# Reshaping a nanobody against a RelE/ParE family toxin

The target is a type II toxin-antitoxin system RelE/ParE family toxin from Nostoc sp.: MRLVFLELAVSDLASIRDYIGNANPSAAREVATRLQQIIKKLLVMPNIGKPGRVFGTRELVTPPIGKTVYVVVYGVQDTHLEILRILPGMRDIDRILDEADIDQE

The starting binder is a nanobody: DVQLVESGGGLVQPGGSLRLSCAASGRTLRHYNLGWFRQAPGKAREFVVAISYSGSTKDAVSLEGRFTISRDNAKNTVYLQINSLRPEDTAVYYCASGVLLGDDDDYSEDDFSYWGQGTLVTVSS

Predicted starting complex, target first:
Amino acid sequence: MRLVFLELAVSDLASIRDYIGNANPSAAREVATRLQQIIKKLLVMPNIGKPGRVFGTRELVTPPIGKTVYVVVYGVQDTHLEILRILPGMRDIDRILDEADIDQE
Amino acid sequence: DVQLVESGGGLVQPGGSLRLSCAASGRTLRHYNLGWFRQAPGKAREFVVAISYSGSTKDAVSLEGRFTISRDNAKNTVYLQINSLRPEDTAVYYCASGVLLGDDDDYSEDDFSYWGQGTLVTVSS
């Protein structure tokens, strides 16, 4: 099974790296590495997330990485796992996901 | 989707040099890690060299530093410079892009999501 990041997920990851990296470059690298390790586990165990707020998606809440948890929004397809979003857990996720649906149309 | 198209392959003599290009469309490559793989006839596809989104590079140790990757984000293009060509370098060369971080320089095919169709390099013996 192949891992595919949708454009918004690529942008989410870049934003996380930039936000943390401005203050602490080594922390940004650690968060990105930990997120990547967690996301790779979804390839082996795609059902460990819960059904997502958007129909047809799943959500995995990460363990704390530093002081922050992340919500990985993903979809399981026949030949690949799609990563749709990577969001910090202390934000208004419902509002953010509603905006992403508009962008996908 | 990222669409990748390689070019620059061809017939070269041993000891020569060749520069391959890979143009991307659909998305900018700025936040992606980029890599080159190759597949000789009858063999598995193998890692050649990669460059991270931040510019860090890793090459396969067995290739003795003869392969150099570079990227031009403004042109949405990645390059492979091949020097001191040998007959065993004959292969189809593929470019690839992915988002997974290779911060310890260990790249595999699983780290890449988008692949080109390949360009043939033939080194005459």

The site spans a target strand carrying L3 and F5 and helices carrying V10, A14, R17, Q36 and K40. The nanobody's CDR1 and CDR2 loops meet the helix around A14, while CDR3 covers the strand and reaches the target's Q36 and K40. Numbering runs sequentially along each chain, without an antibody scheme.

Every structure and binding change here is computed by a model, not measured. Each step swaps nanobody residues in the parent sequence, the best design up to that point.

## Step 1: S113Q

What is the expected effect of S113Q, in CDR3?

Prediction: Enhanced binding.

Serine hydrogen bonds to the target's R2 and L3 and rests against V4. The longer glutamine trades these for packing on target F5, and the binder's H31 gains a backbone hydrogen bond to target R17. Reaching the aromatic ring may be what helps. S113Q joins the parent sequence.

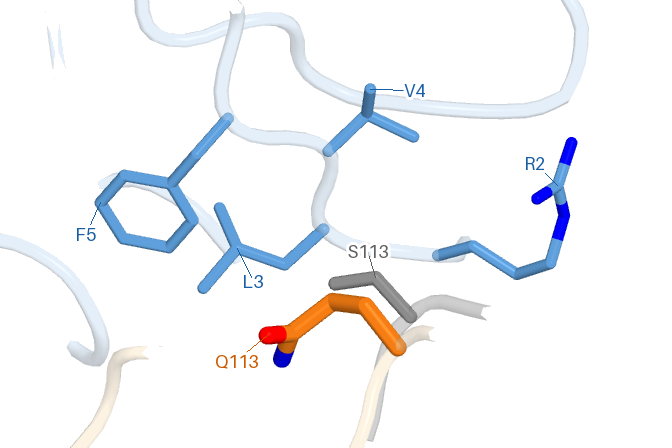
S113Q beside target R2, L3, V4 and F5, with the old side chain gray, the new one orange and target residues blue. Here and below, any dashes link polar atoms that lie close in one sampled model; the description keeps to bonds found in a majority of the models.

## Step 2: R27G and Y32G

Is the binder improved by R27G and Y32G, both in CDR1?

Prediction: It appears not; binding worsens sharply.

In the parent, R27 lies against target E7 and Y32 against target V10. With glycines, the model cannot place the binder reliably. Lost packing or a floppier loop could be responsible, and both swaps are dropped.

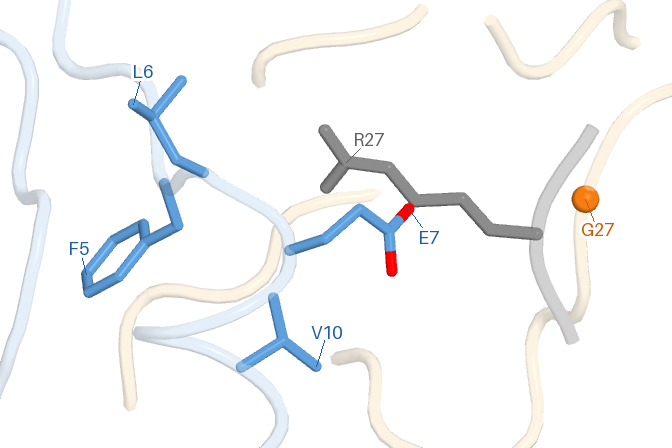
R27G near target F5, L6, E7 and V10.

## Step 3: R27S and Y53D

After R27S and Y53D, does the nanobody bind more or less avidly?

Prediction: Less avidly, it seems.

Serine shortens the side chain beside target E7, while aspartate replaces the CDR2 ring lying on target R17. An acid near arginine sounds attractive, but offers little packing surface. No dependable complex emerges to separate the effects, and the parent stays.

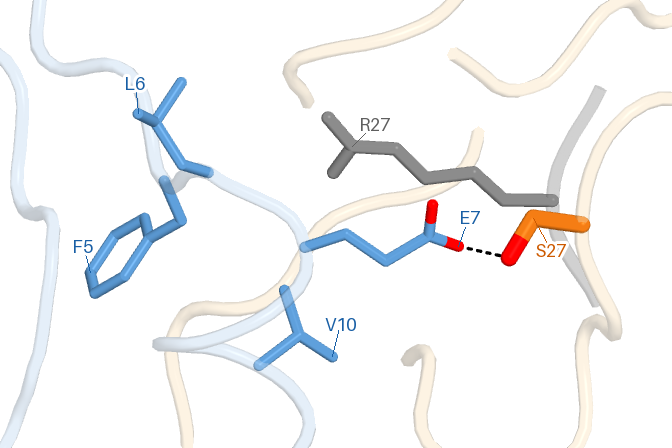
R27S alongside target F5, L6, E7 and V10.

## Step 4: Q113H

What should Q113H do to binding?

Prediction: It is expected to diminish it.

Histidine keeps target F5 and adds L3. Small gains appear elsewhere, while the binder's L101 loses its backbone hydrogen bond to target Q36. These contacts do not clearly explain the decline. Glutamine stays.

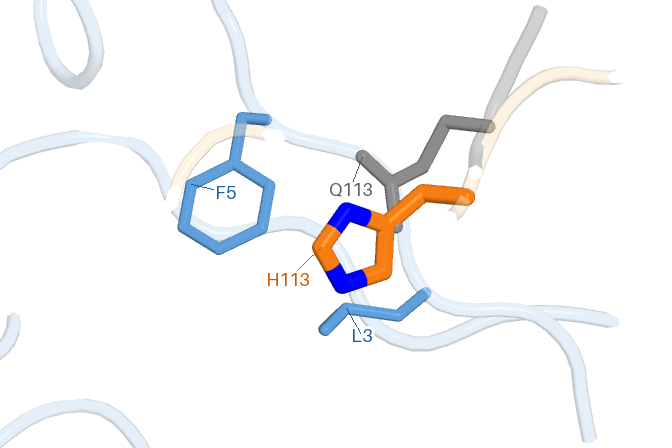
Q113H with target L3 and F5.

## Step 5: Y53Q

Does Y53Q make a better binder?

Prediction: Apparently not; little changes.

Glutamine packs on target R17 as tyrosine does, so this contact seems not to require a ring. The hydrogen bond to target Q36 passes from the binder's L101 to its D111. The parent keeps tyrosine.

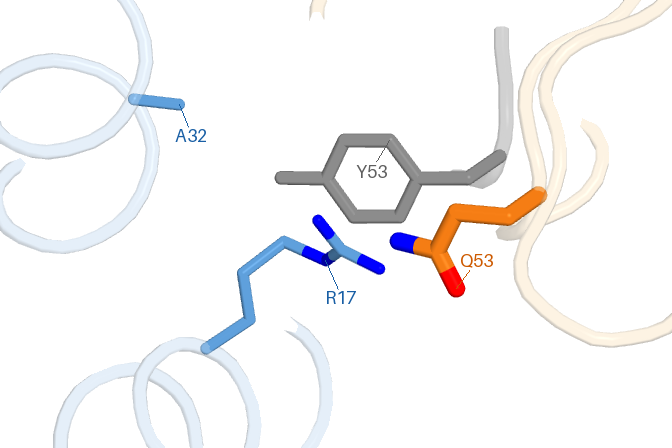
Y53Q near target R17 and A32.

## Step 6: L100E

With L100E, is binding tighter or looser?

Prediction: Much looser, it seems.

This CDR3 leucine nestles among target L3, F5, Q36 and K40. Glutamate leaves the binding arrangement uncertain, probably because burying a charge against L3 and F5 costs more than nearby K40 can repay. Leucine stays.

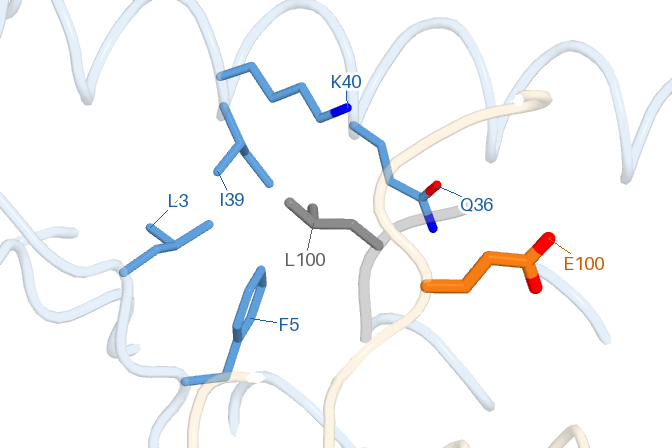
L100E among target L3, F5, Q36, I39 and K40.

## Step 7: R27K, Y53R and L100I

What effect is expected from R27K, Y53R and L100I together?

Prediction: Greatly diminished binding.

Lysine preserves the charge near target E7, arginine puts a like charge beside target R17, and isoleucine changes the shape facing target L3 and F5. The model finds no convincing fit. Repulsion or altered branching could contribute, but neither is isolated. All are discarded.

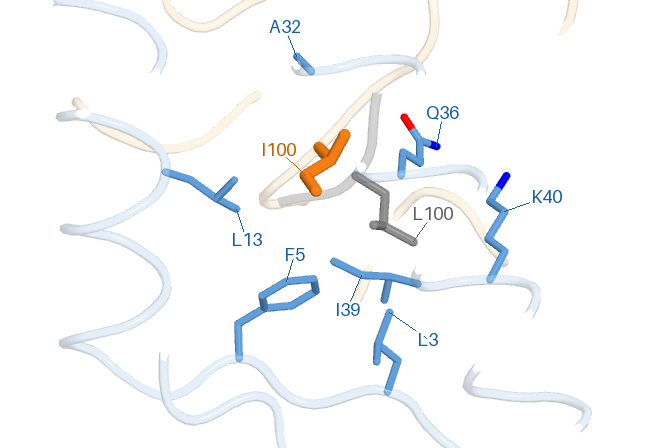
L100I amid target residues including L3, F5, Q36 and K40.

## Step 8: L100R and Y114Q

Do L100R and Y114Q improve the binder?

Prediction: It appears not; binding is far weaker.

The binder's Y114 only grazes target V4 and F5, making L100R the likelier cause: it brings positive charge to a greasy patch beside target K40. Without a trustworthy complex, that remains an inference. Neither swap is kept.

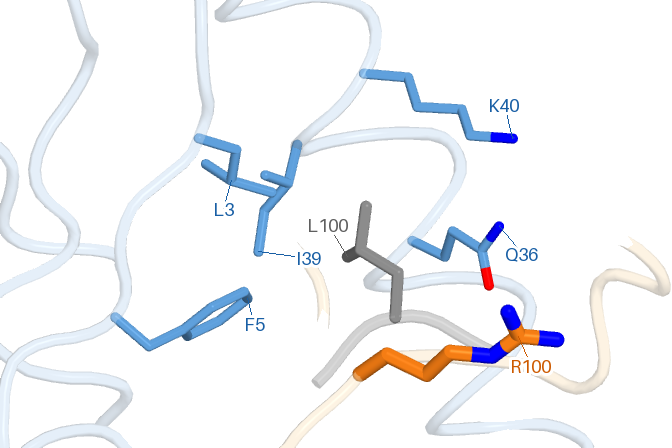
L100R facing target L3, F5, Q36, I39 and K40.

## Step 9: H31A and Y53R

Is binding more or less avid after H31A and Y53R?

Prediction: Far less avid, apparently.

Alanine removes the CDR1 ring that covers target A14, and arginine again confronts target R17. Either could explain why the model cannot settle on a placement. The parent is unchanged.

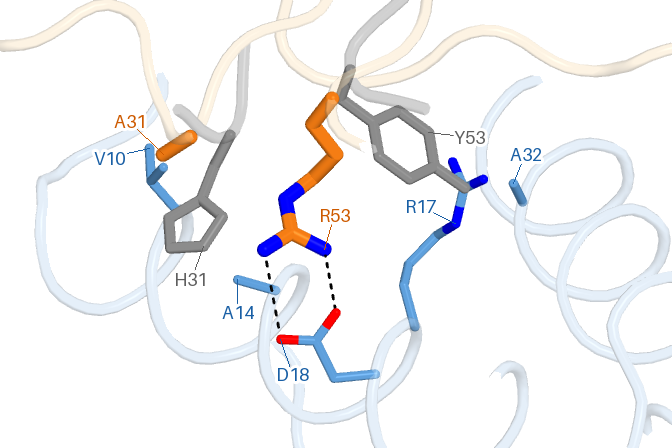
Y53R and H31A near target V10, A14, R17, D18 and A32.

## Step 10: Q113W

How is Q113W expected to affect binding?

Prediction: It should weaken binding greatly.

Tryptophan might be thought to stack on target F5, where glutamine rests, yet no reliable complex forms in the model. Together with histidine's result, this suggests rigid rings fit poorly here. Glutamine stays.

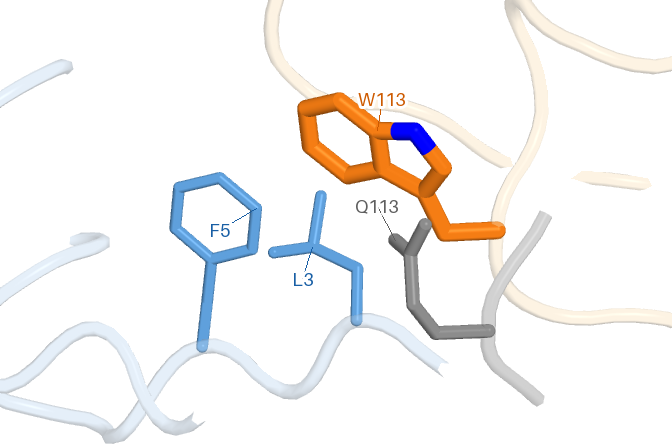
Q113W beside target L3 and F5.

## Step 11: H31Y and Q113D

Is the binder better with H31Y and Q113D?

Prediction: Seemingly not; binding worsens.

Tyrosine retains histidine's contacts with target A14 and R17 and adds V10. The short, charged aspartate only brushes target L3 and F5. Weaker coverage of F5 may outweigh the gain, though the swaps are not tested separately. Both are dropped.

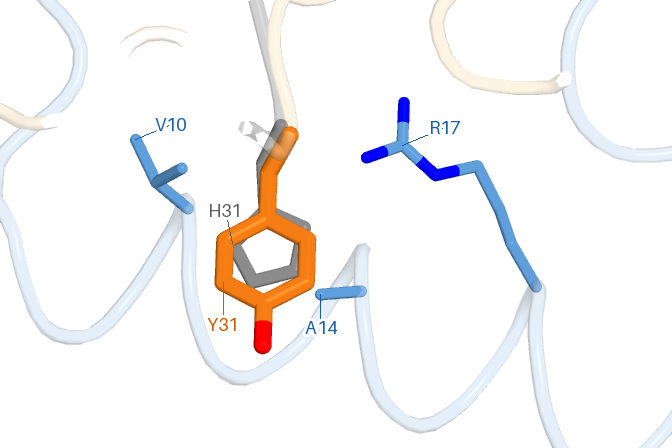
H31Y with target V10, A14 and R17.

## Step 12: V99L

Does V99L tighten or loosen binding?

Prediction: Apparently neither; it looks about the same.

In CDR3, leucine keeps valine's contact with target F5 and extends to V10. The extra contact brings no clear predicted benefit, so valine remains.

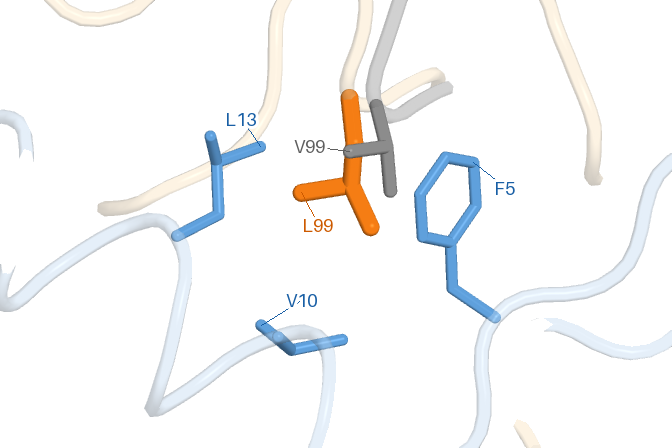
V99L next to target F5, V10 and L13.

## Step 13: H31K, Y53W and V99M

What is the expected effect of H31K, Y53W and V99M?

Prediction: Greatly enhanced binding.

Lysine keeps target A14 and R17, adds V10 and hydrogen bonds to S11. Tryptophan spreads from target R17 onto A28 and R29. Methionine reaches beyond target F5 to V10 and L13, the latter untouched by leucine. Fuller coverage of the helices probably helps, though no single swap can claim the credit. All three enter the parent sequence.

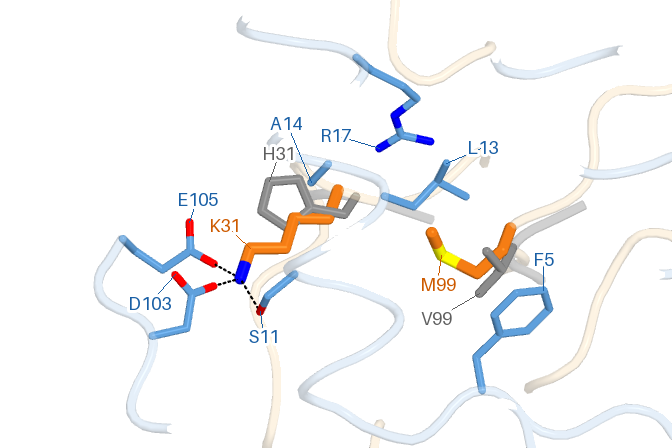
H31K and V99M among target residues including F5, S11, L13, A14 and R17.

## Step 14: K31H, M99V and Q113S

Do K31H, M99V and Q113S improve the binder?

Prediction: It appears not; binding falls steeply.

These restore starting residues while retaining the binder's W53. Histidine loses the hydrogen bonds to target S11 and R17. Valine gains one to target R17 but gives up V10 and L13, and serine leaves target F5. Tryptophan alone seems unable to sustain the gain, and the reversions are discarded.

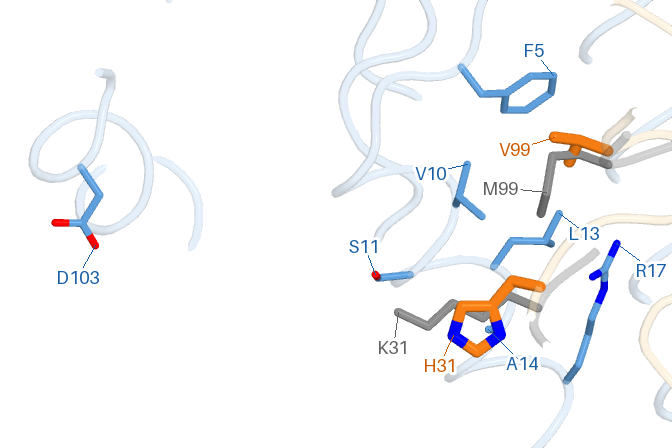
K31H and M99V near target F5, V10, S11, L13, A14 and R17.

## Step 15: R27L and E109I

After R27L and E109I, is binding more or less avid?

Prediction: More avid, it seems.

Leucine gives up arginine's contacts with target F5 and E7, and CDR3 position 109 has no lasting target contact before or after. Meanwhile, the binder's Y32 gains a hydrogen bond to target E7, its S54 meets target R29, and its L101 packs on target Q36. The benefit may be indirect, through loops settling differently. Both swaps are carried forward.

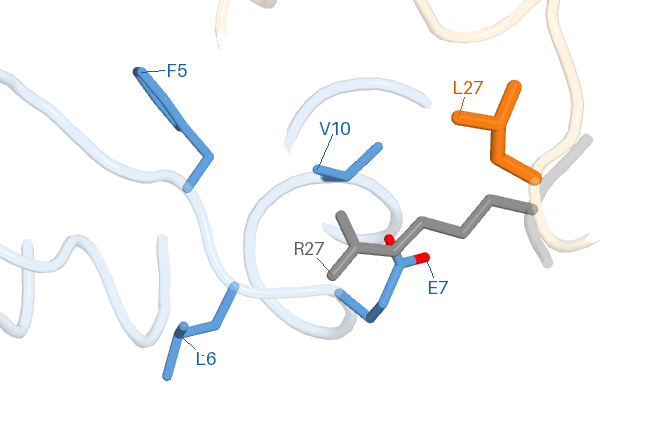
R27L near target F5, L6, E7 and V10.

## Step 16: L101I

What should L101I, in CDR3, do to binding?

Prediction: It is expected to have essentially no effect.

Isoleucine keeps the backbone hydrogen bond to target Q36, but loses leucine's packing there and the bond to target K40. Those contacts may contribute little. The parent keeps leucine.

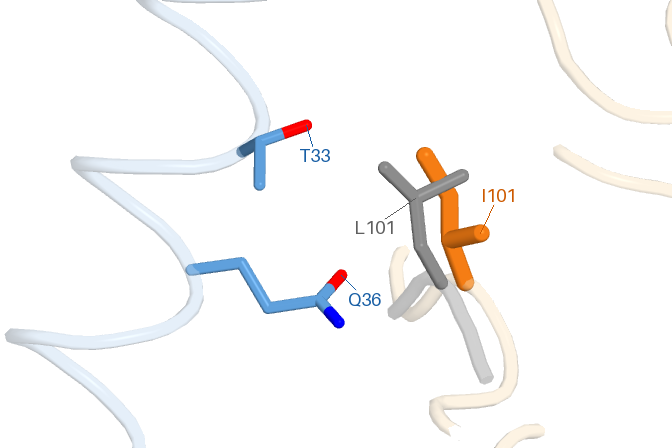
L101I beside target T33 and Q36.

## What this target wants

The best design comes from step 15 and is predicted to bind far better than the start. It carries R27L, H31K, Y53W, V99M, E109I and S113Q: DVQLVESGGGLVQPGGSLRLSCAASGLTLRKYNLGWFRQAPGKAREFVVAISWSGSTKDAVSLEGRFTISRDNAKNTVYLQINSLRPEDTAVYYCASGMLLGDDDDYSIDDFQYWGQGTLVTVSS

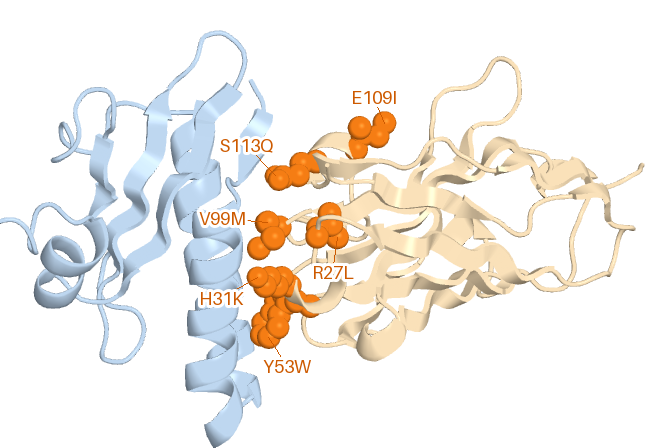
The whole final complex, with the target pale blue, the binder pale orange and side chains differing from the start as orange spheres.

The predictions favor a hydrophobic center in CDR3, with binder L100 against target L3 and F5, and a long, flexible M99 reaching target V10 and L13. At binder position 113, they favor glutamine against target F5 over serine, histidine or tryptophan.

Along the helices, they favor lysine at binder position 31 and tryptophan at 53, as a set with M99. The binder's Y32 meets target E7 and V10, while position 27 needs no direct contact. Salt bridges complete the modelled interface, from binder R30 to target D18 and from binder D103 and D111 to target K40, although no step tests them.

The predictions argue against charge at binder position 100 and rings at 113. Charge at 53 and stripping CDR1 down to tiny side chains also look unfavorable, though that evidence comes only from combined swaps.